The target was the thiamine biosynthesis protein ThiS from Gammaproteobacteria.

Target sequence: MEISVNGEVMTVPADVTTVAALIDRLDIAHRKYFIIEKNREVVMKEDYATEPVRANDCFEIVHFVGGG

Starting antibody Fv, numbered sequentially along each chain: VH: EVQLVESGAEVKKPGSSVKVSCKASGGNFSRSSISWVRQAPGQGLEWMGRIHVGLGLIRYAQKFQGRVTITADESTSTAYMELSSLRSEDTAVYYCARREKISPDSVKEYWGQGTTVTVSS VL: QSALTQPASVSGSLGQSVTISCTGTSSDVGRLGKVSWYQQHPGKAPNLMIYDNNRRSGVSNRFSGSKSGNTASLTISGLQAEDEADYYCSSFTSNGLNVFGGGTKLTVL

Predicted starting complex, target first:
């Protein structure tokens, strides 16, 4: 399925059904300071495992350096 | 019941600043996003910016970048919008809007009553 | 200028249907766009009616959202006098900024 991440379209496997799975596929799970917006709504960390990823969803991943 | 109450009307001189407050009650303020939207007399809606309260993520419309500051105080459940270097074209009603996502397809959204700001010499 | 284009006005008779259009880019409205619709009566704050083609709870099923190509549409069926208002489409840009259309004044004849 196709999604957008930081303004760039990408194809992800159909089994990437949650934000947690997307984070793992993008290899960003090890980073300490990031925020994810799905369709311009923040996804809280406690919701990553249950927030769905669907075709044509738009993600903005905001990385912080040095704390927050 | 969720409510948003904005501060009272203001009359300002050009070159000054205004700070509008938006007091929220009910719900979970920390999980909310607060947007600021203005409407000049007889004109359409103009989005100014947004803050996610709990995470402090702020986004500003390009038009207002450098003049607008949006903040939130979780201890008082209050969001603020400050607009500096006021001009006559900043005369408008300023709304705050609170949004909480309920499900992937559903949001709760509540609007304040609006704050009239008049900029005149 | 708004990045979302709406007609300045539309009209329809009681009991009929009207459609209000909102045209933008493929990213703002098209395949990846998530368009919302607001109703505003004079002197009142805007009210969210449709969130990404889904009616907000408590909104009449006479209101529906749809999208084709780079145009989103709000359809109001069974027009009633209280539907006379200004209507705004809204979308988020790809960089997380929000935008409103210029607004459409609906007159019920």
């Amino acid at each position: 399925m196709e999604i957008s991440v930081n303004g760039e379209v990408m194809t992800v496997p159909a089994d990437v059904t949650t934000v947690a799975a997307l984070i793992d596929r993008l290899d960003i799970a090890h980073r300490k300071y990031f925020i994810i917006e799905k369709n311009r709504e923040v996804v809280m960390k406690e919701d990553y495992a249950t927030e769905p990823v669907r075709a044509n969803d738009c993600f903005e991943i905001v990385h912080f350096v040095g704390g927050g | 019941e969720v409510q948003l109450v904005e501060s009272g009307a203001e009359v300002k001189k050009p070159g000054s600043s205004v700070k509008v407050s938006c007091k929220a009650s009910g719900g979970n303020f920390s999980r909310s996003s607060i947007s600021w939207v203005r409407q000049a007399p007889g004109q359409g809606l103009e989005w100014m910016g947004r803050i996610h309260v709990g995470l402090g993520l702020i986004r500003y419309a390009q038009k207002f970048q450098g003049r607008v500051t949006i903040t939130a105080d979780e201890s008082t459940s209050t969001a603020y919008m400050e607009l500096s270097s006021l001009r006559s074209e900043d005369t408008a009603v300023y709304y705050c809007a609170r949004r909480e996502k309920i499900s992937p397809d559903s949001v709760k959204e509540y609007w304040g009553q609006g704050t009239t700001v008049t900029v005149s010499s | 200028q708004s990045a979302l284009t709406q007609p300045a006005s539309v009209s329809g008779s009681l009991g009929q249907s009207v459609t209000i259009s909102c045209t933008g880019t493929s990213s703002d409205v098209g395949r990846l766009g998530k368009v919302s619709w607001y109703q505003q009566h004079p002197g009142k704050a805007p009210n969210l009616m449709i969130y990404d083609n889904n009616r907000r709870s408590g909104v009449s099923n006479r209101f529906s959202g749809s999208k084709s190509g780079n145009t989103a549409s709000l359809t109001i069926s069974g027009l009633q006098a209280e539907d006379e208002a200004d209507y705004y489409c809204s979308s988020f840009t790809s960089n997380g900024l929000n935008v409103f259309g210029g607004g459409t004044k609906l007159t019920v004849l």

All structures and effects on binding described here came from computational prediction, not from laboratory measurement.

The first variant made the heavy-chain swap P104L in CDR-H3, where the proline had rested against the target's Pro52. Predicted affinity was lower, and the starting design remained the baseline. The variant could not be placed on the target with confidence, so its contacts offered no explanation. Proline restricts the backbone, and it may have held the loop in a suitable shape.

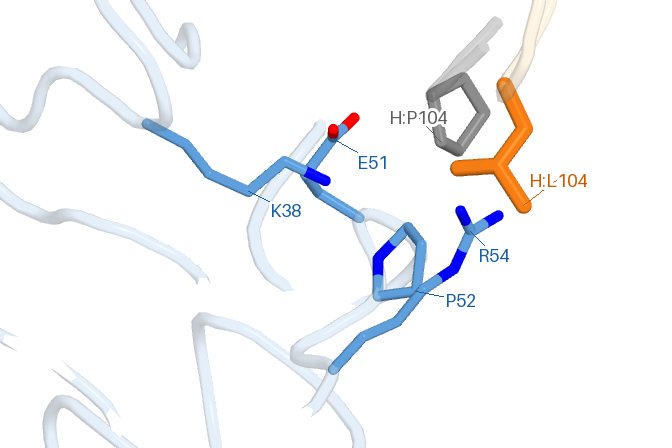
Heavy P104L is shown with the old side chain in gray, the new one in orange, and target Lys38, Glu51, Pro52 and Arg54 in blue. Here and below, any dashes link polar atoms that lie close in one sampled model; some don't hold up in repeat predictions, and the text doesn't count them.

Heavy K101G and light L32D were tried together. The lysine, in CDR-H3, had formed a salt bridge with target Glu51 while lying near the like-charged Lys38, and the leucine, in CDR-L1, had touched target Asn56. The pair was expected to hurt binding badly, and no reliable pose emerged. A lost salt bridge, a looser loop or a new charge at a packing site could each have been responsible.

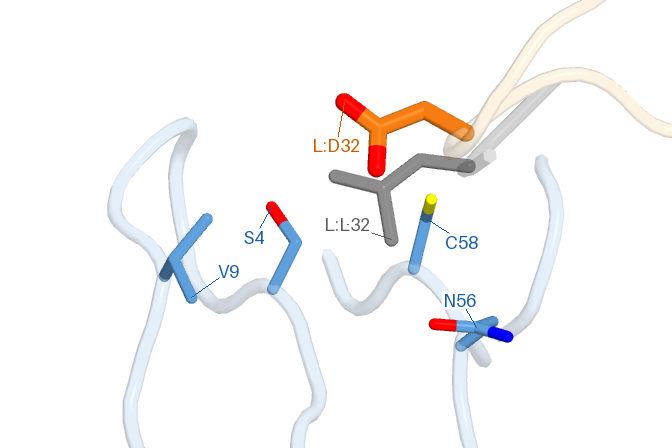
Light L32D is shown with target Ser4, Val9, Asn56 and Cys58.

Heavy L55V shortened a CDR-H2 side chain that had lain against the target's Ile35, Val42 and Met44. Predicted affinity was higher, and this variant became the baseline. Valine kept Ile35 and Val42, although in this model it no longer reached Met44, and light Phe92 lost a backbone hydrogen bond to target Arg40. These contacts did not explain the gain. Perhaps the compact, less flexible valine fitted the hydrophobic patch more easily.

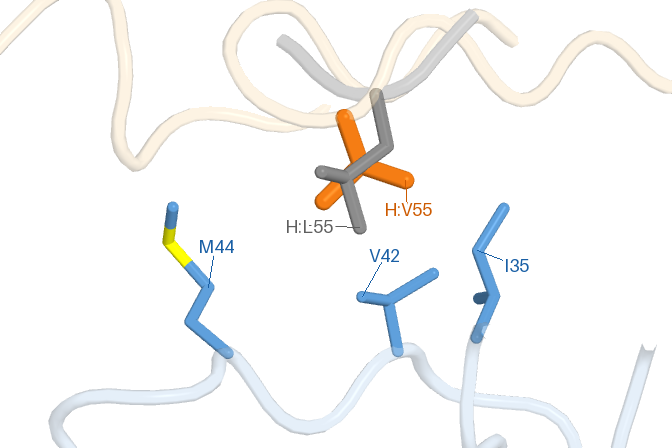
Heavy L55V appears beside target Ile35, Val42 and Met44.

In CDR-L3, light F92M replaced a ring that had leaned on target Arg40. Predicted affinity was essentially unchanged, so phenylalanine stayed. Methionine lay against the same arginine and made a backbone hydrogen bond to it, suggesting that another large nonpolar side chain could do the job in this setting.

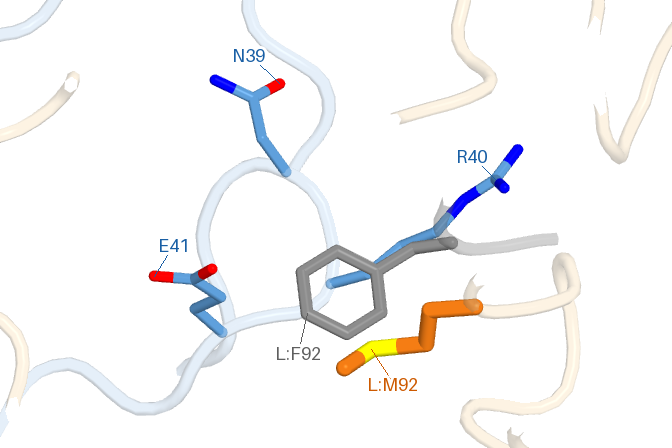
Light F92M is drawn with target Asn39, Arg40 and Glu41.

Light R31Q removed a charge from CDR-L1, where the baseline's arginine only grazed target Glu2 and Asn56. The swap was expected neither to help nor to hurt, and it was not kept. Glutamine just brushed Asn56. Such a marginal contact probably contributed little with either residue.

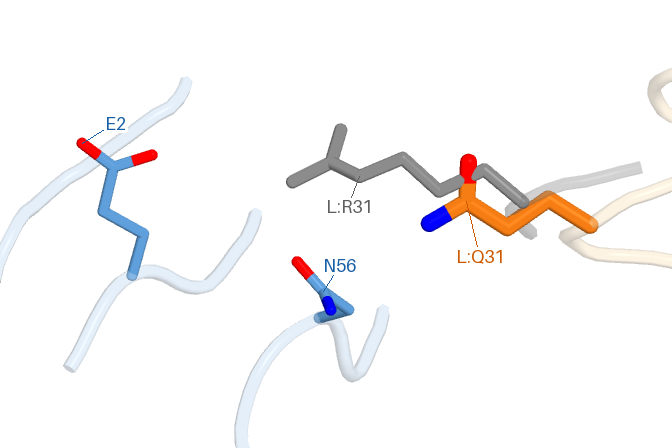
Light R31Q is shown near target Glu2 and Asn56.

The next variant combined light K34N in CDR-L1 with light N98D in CDR-L3. The lysine had sat against target Asn39, while the asparagine at 98 had no consistent partner. Together the swaps were expected to help, and both entered the baseline.

Light Asn34 kept the Asn39 contact and added hydrogen bonding to target Arg40, while light Asp98 formed a salt bridge with that arginine. Light Ser36 and Ser91 also gained hydrogen bonds to it, although light Tyr51 lost its bond to target Glu41. Removing a positive charge and adding a negative one plausibly made a better pocket for Arg40, but neither swap could be credited alone.

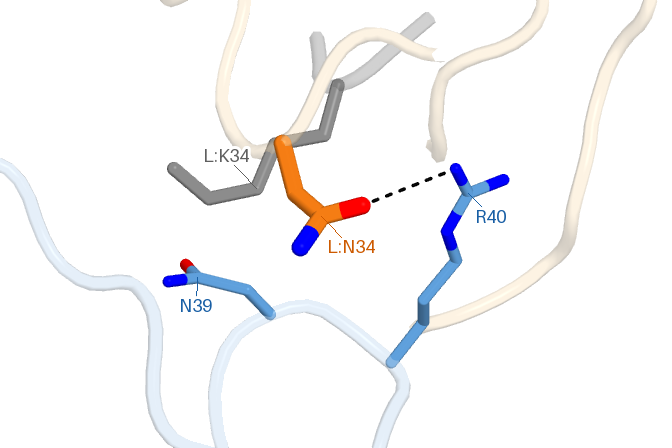
Light K34N appears with target Asn39 and Arg40.

Heavy R31H changed a CDR-H1 arginine that had formed salt bridges with Glu46 and Asp47 on a target helix. Predicted affinity held about level, and the baseline stood. Histidine barely reached Glu46, heavy His52 left target Met44, and light Arg31 lost a salt bridge that it made with target Glu2 in this baseline. Those losses had surprisingly little effect, possibly because water competes well for exposed charges.

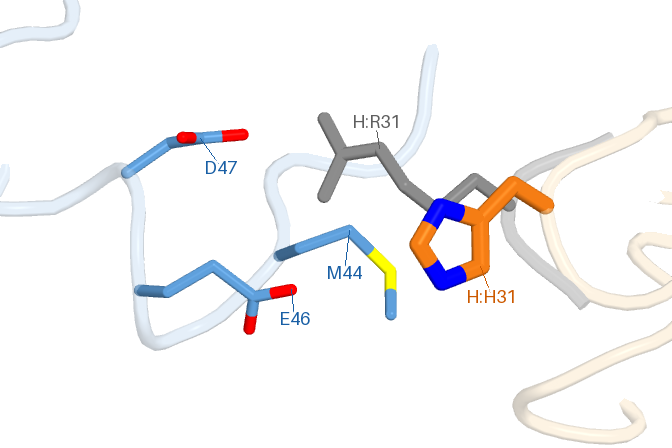
Heavy R31H is drawn alongside target Met44, Glu46 and Asp47.

Heavy R50E reversed a charge in CDR-H2. The arginine had paired with target Glu37, and had also touched target Arg40 and hydrogen-bonded to its backbone. The result was a far lower predicted affinity. Glutamate made a salt bridge with Arg40 but sat close to the negative Glu37, and heavy His52 and Leu57 lost their contacts with target Met44 and Ile35, respectively. Repulsion and poorer packing likely outweighed the new bridge.

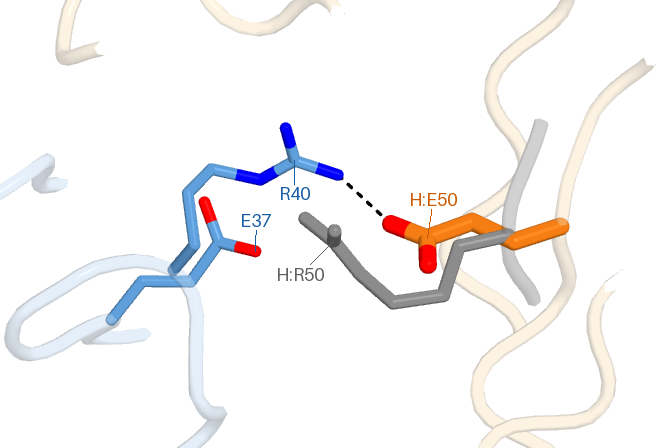
Heavy R50E is shown with target Glu37 and Arg40.

Light G96S added a small polar side chain to CDR-L3, where glycine had made only glancing contact with target Arg40 and Glu60. Predicted affinity came out higher, and the swap was carried forward. Serine hydrogen-bonded to target Glu37 and settled against Arg40, while light Ser91 lost its backbone bond to that arginine. The hydroxyl apparently reached a useful partner without needing much room.

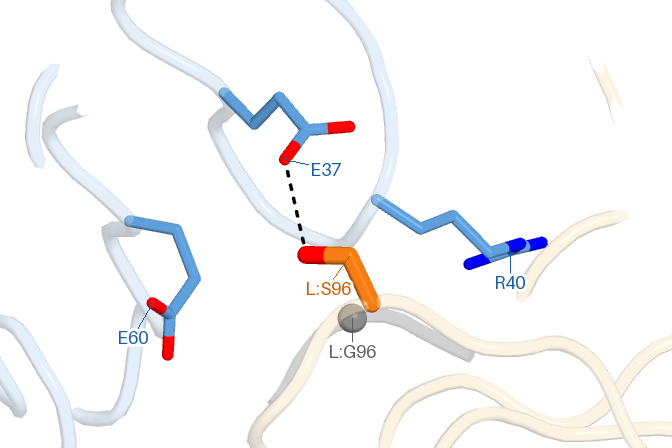
Light G96S appears among target Glu37, Arg40 and Glu60.

Heavy R50S put a short, neutral residue in place of the arginine that still bridged to target Glu37. This swap was expected to hurt. Serine made no lasting contact, and light Ser96 lost its bond to Glu37 and its packing against target Arg40, though it gained a backbone bond to the latter. Both swaps at heavy 50 fitted a preference for positive charge near Glu37, since removing it was costly and reversing it, on an earlier baseline, was very costly.

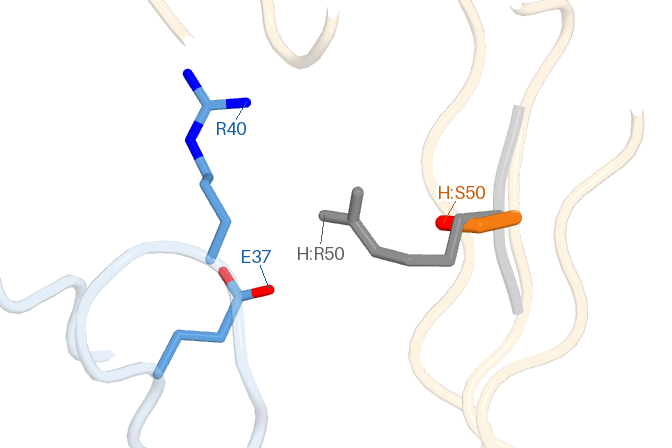
Heavy R50S is drawn beside target Glu37 and Arg40.

Heavy K101E replaced the CDR-H3 lysine that paired with target Glu51, touched Glu41 and lay near Lys38. Predicted affinity was much lower, and the model found no convincing placement for the variant. An acid might have seemed a good partner for Lys38, but the target's nearby glutamates probably mattered more.

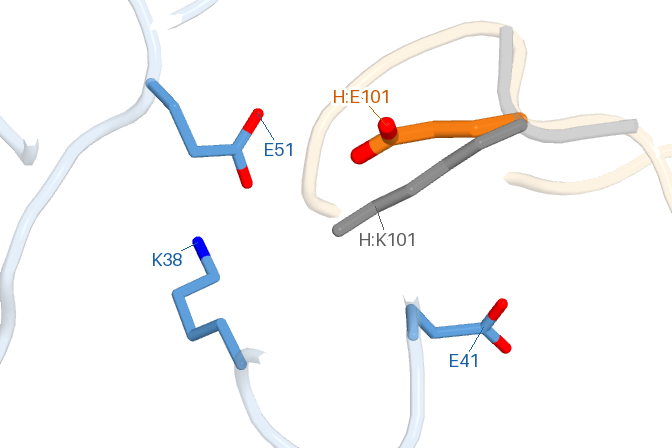
Heavy K101E, with the variant laid onto the earlier design's pose, is shown with target Lys38, Glu41 and Glu51.

Heavy R59A trimmed away the other CDR-H2 arginine that formed a salt bridge with target Glu37. The swap was expected to hurt severely. With no trustworthy pose, the reason remained uncertain, but the result suggested that heavy Arg50 could not make up for its missing neighbor.

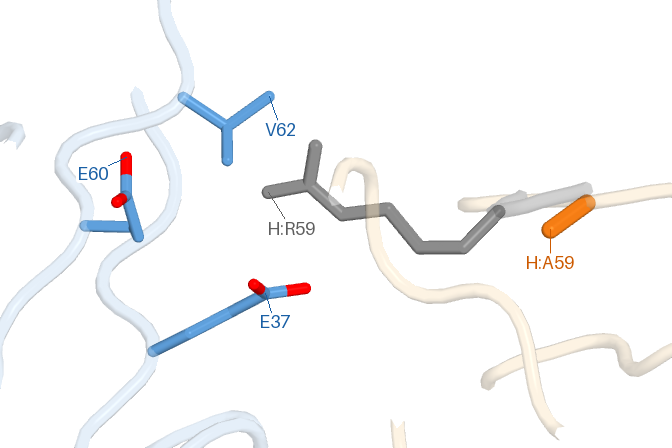
Heavy R59A appears with target Glu37, Glu60 and Val62.

Heavy K101D placed a short acid where lysine had bridged to target Glu51, next to Glu41 and Lys38. Predicted affinity ended far lower than the baseline's. Aspartate found no stable partner, heavy Asp105 lost its salt bridge with target Arg54, and light Asn34 came away from target Asn39. Every variant lacking this lysine had fared badly, which pointed to a need for its positive charge and perhaps its reach.

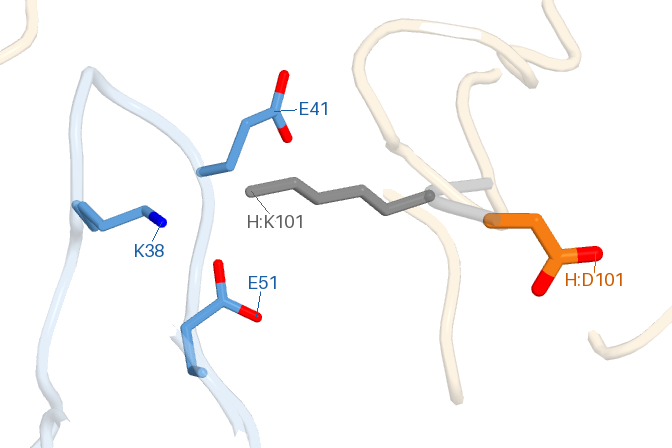
Heavy K101D is shown near target Lys38, Glu41 and Glu51.

Light S96Y put an aromatic ring in place of the serine that bonded to target Glu37 and touched Arg40. This was expected to hurt a great deal. Tyrosine gave up both partners and lay instead along target Cys58, Phe59 and Glu60, hydrogen-bonding to the Phe59 backbone. It was probably too large for the serine's niche, and its new contacts did not compensate.

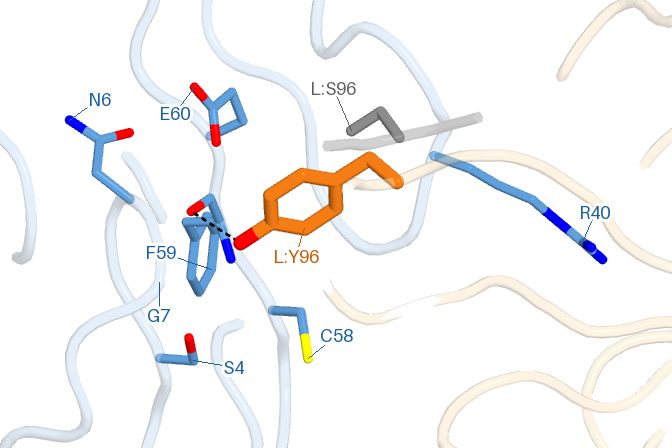
Light S96Y is drawn with target residues including Arg40, Cys58, Phe59 and Glu60.

Light F92T exchanged the phenylalanine, which by then covered target Asn39, Arg40 and Cys58, for a small polar residue. Predicted affinity was sharply lower. Threonine still touched Arg40 and made a backbone bond to it, but missed Asn39 and Cys58. Heavy Arg50 also lost its bridge to target Glu37, and heavy Val55 lost the contact it had regained with target Met44. Since methionine had been tolerated earlier, nonpolar bulk seemed more important than the ring itself.

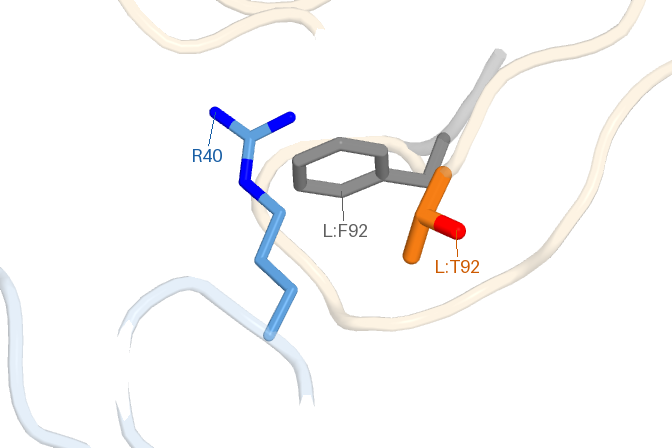
Light F92T, with the old binder laid onto the new pose, is shown beside target Arg40.

Another variant paired heavy R59N with light S94H. The arginine had bridged to target Glu37, and the CDR-L3 serine had scarcely met target Glu60. The combination was expected to hurt greatly, leaving the baseline unchanged. Heavy Asn59 held no persistent contact, and light His94 touched target Gly7. Heavy His52 gained a hydrogen bond to Glu37 but left target Met44. The lost bridge was a likely cause, given heavy R59A, although the histidine may have contributed.

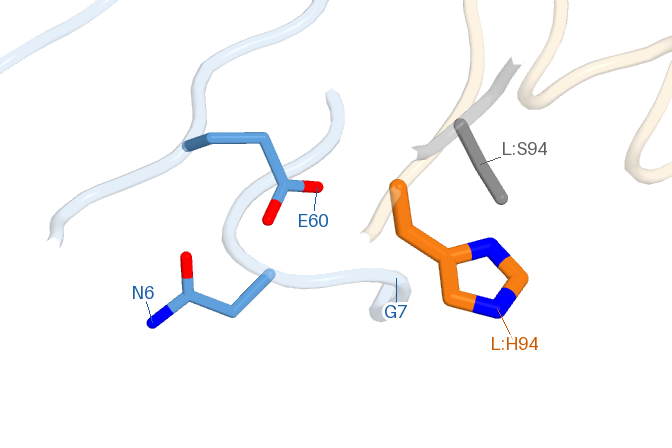
Light S94H appears with target Asn6, Gly7 and Glu60.

The best design overall carried heavy L55V with light K34N, G96S and N98D. Its modelled interface was confident, and its predicted affinity was far higher than that of the start.

Final sequence: VH: EVQLVESGAEVKKPGSSVKVSCKASGGNFSRSSISWVRQAPGQGLEWMGRIHVGVGLIRYAQKFQGRVTITADESTSTAYMELSSLRSEDTAVYYCARREKISPDSVKEYWGQGTTVTVSS VL: QSALTQPASVSGSLGQSVTISCTGTSSDVGRLGNVSWYQQHPGKAPNLMIYDNNRRSGVSNRFSGSKSGNTASLTISGLQAEDEADYYCSSFTSNSLDVFGGGTKLTVL

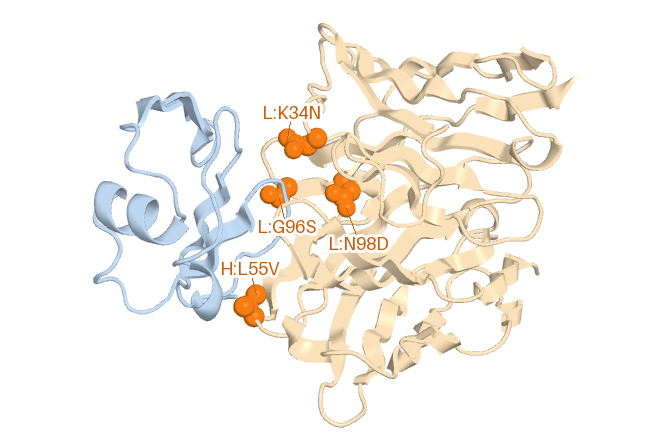
The whole final complex shows the target in pale blue and the binder in pale orange, with side chains that differ from the start as orange spheres.

The predictions favored a binder that matched this target's charges site by site. On the heavy chain, that meant arginines at 50 and 59 for target Glu37 and lysine at 101 for target Glu51. Heavy Arg99 and Asp105 also paired with target Glu41 and Arg54, though neither was varied. Valine was preferred to leucine at heavy 55, where it joined heavy His52 and Leu57 over the target's Ile35, Val42 and Met44, and proline was preferred at heavy 104.

On the light chain, the predictions favored surrounding target Arg40 and its neighbors with a large nonpolar residue at 92, a small hydrogen-bonding one at 96, and Asn34 together with Asp98. Position 31 of each chain tolerated the one swap tried there. The changes to avoid, by these predictions, were acids at heavy 50 or 101, loss of either arginine facing target Glu37, a bulky ring at light 96 and a small polar residue at light 92.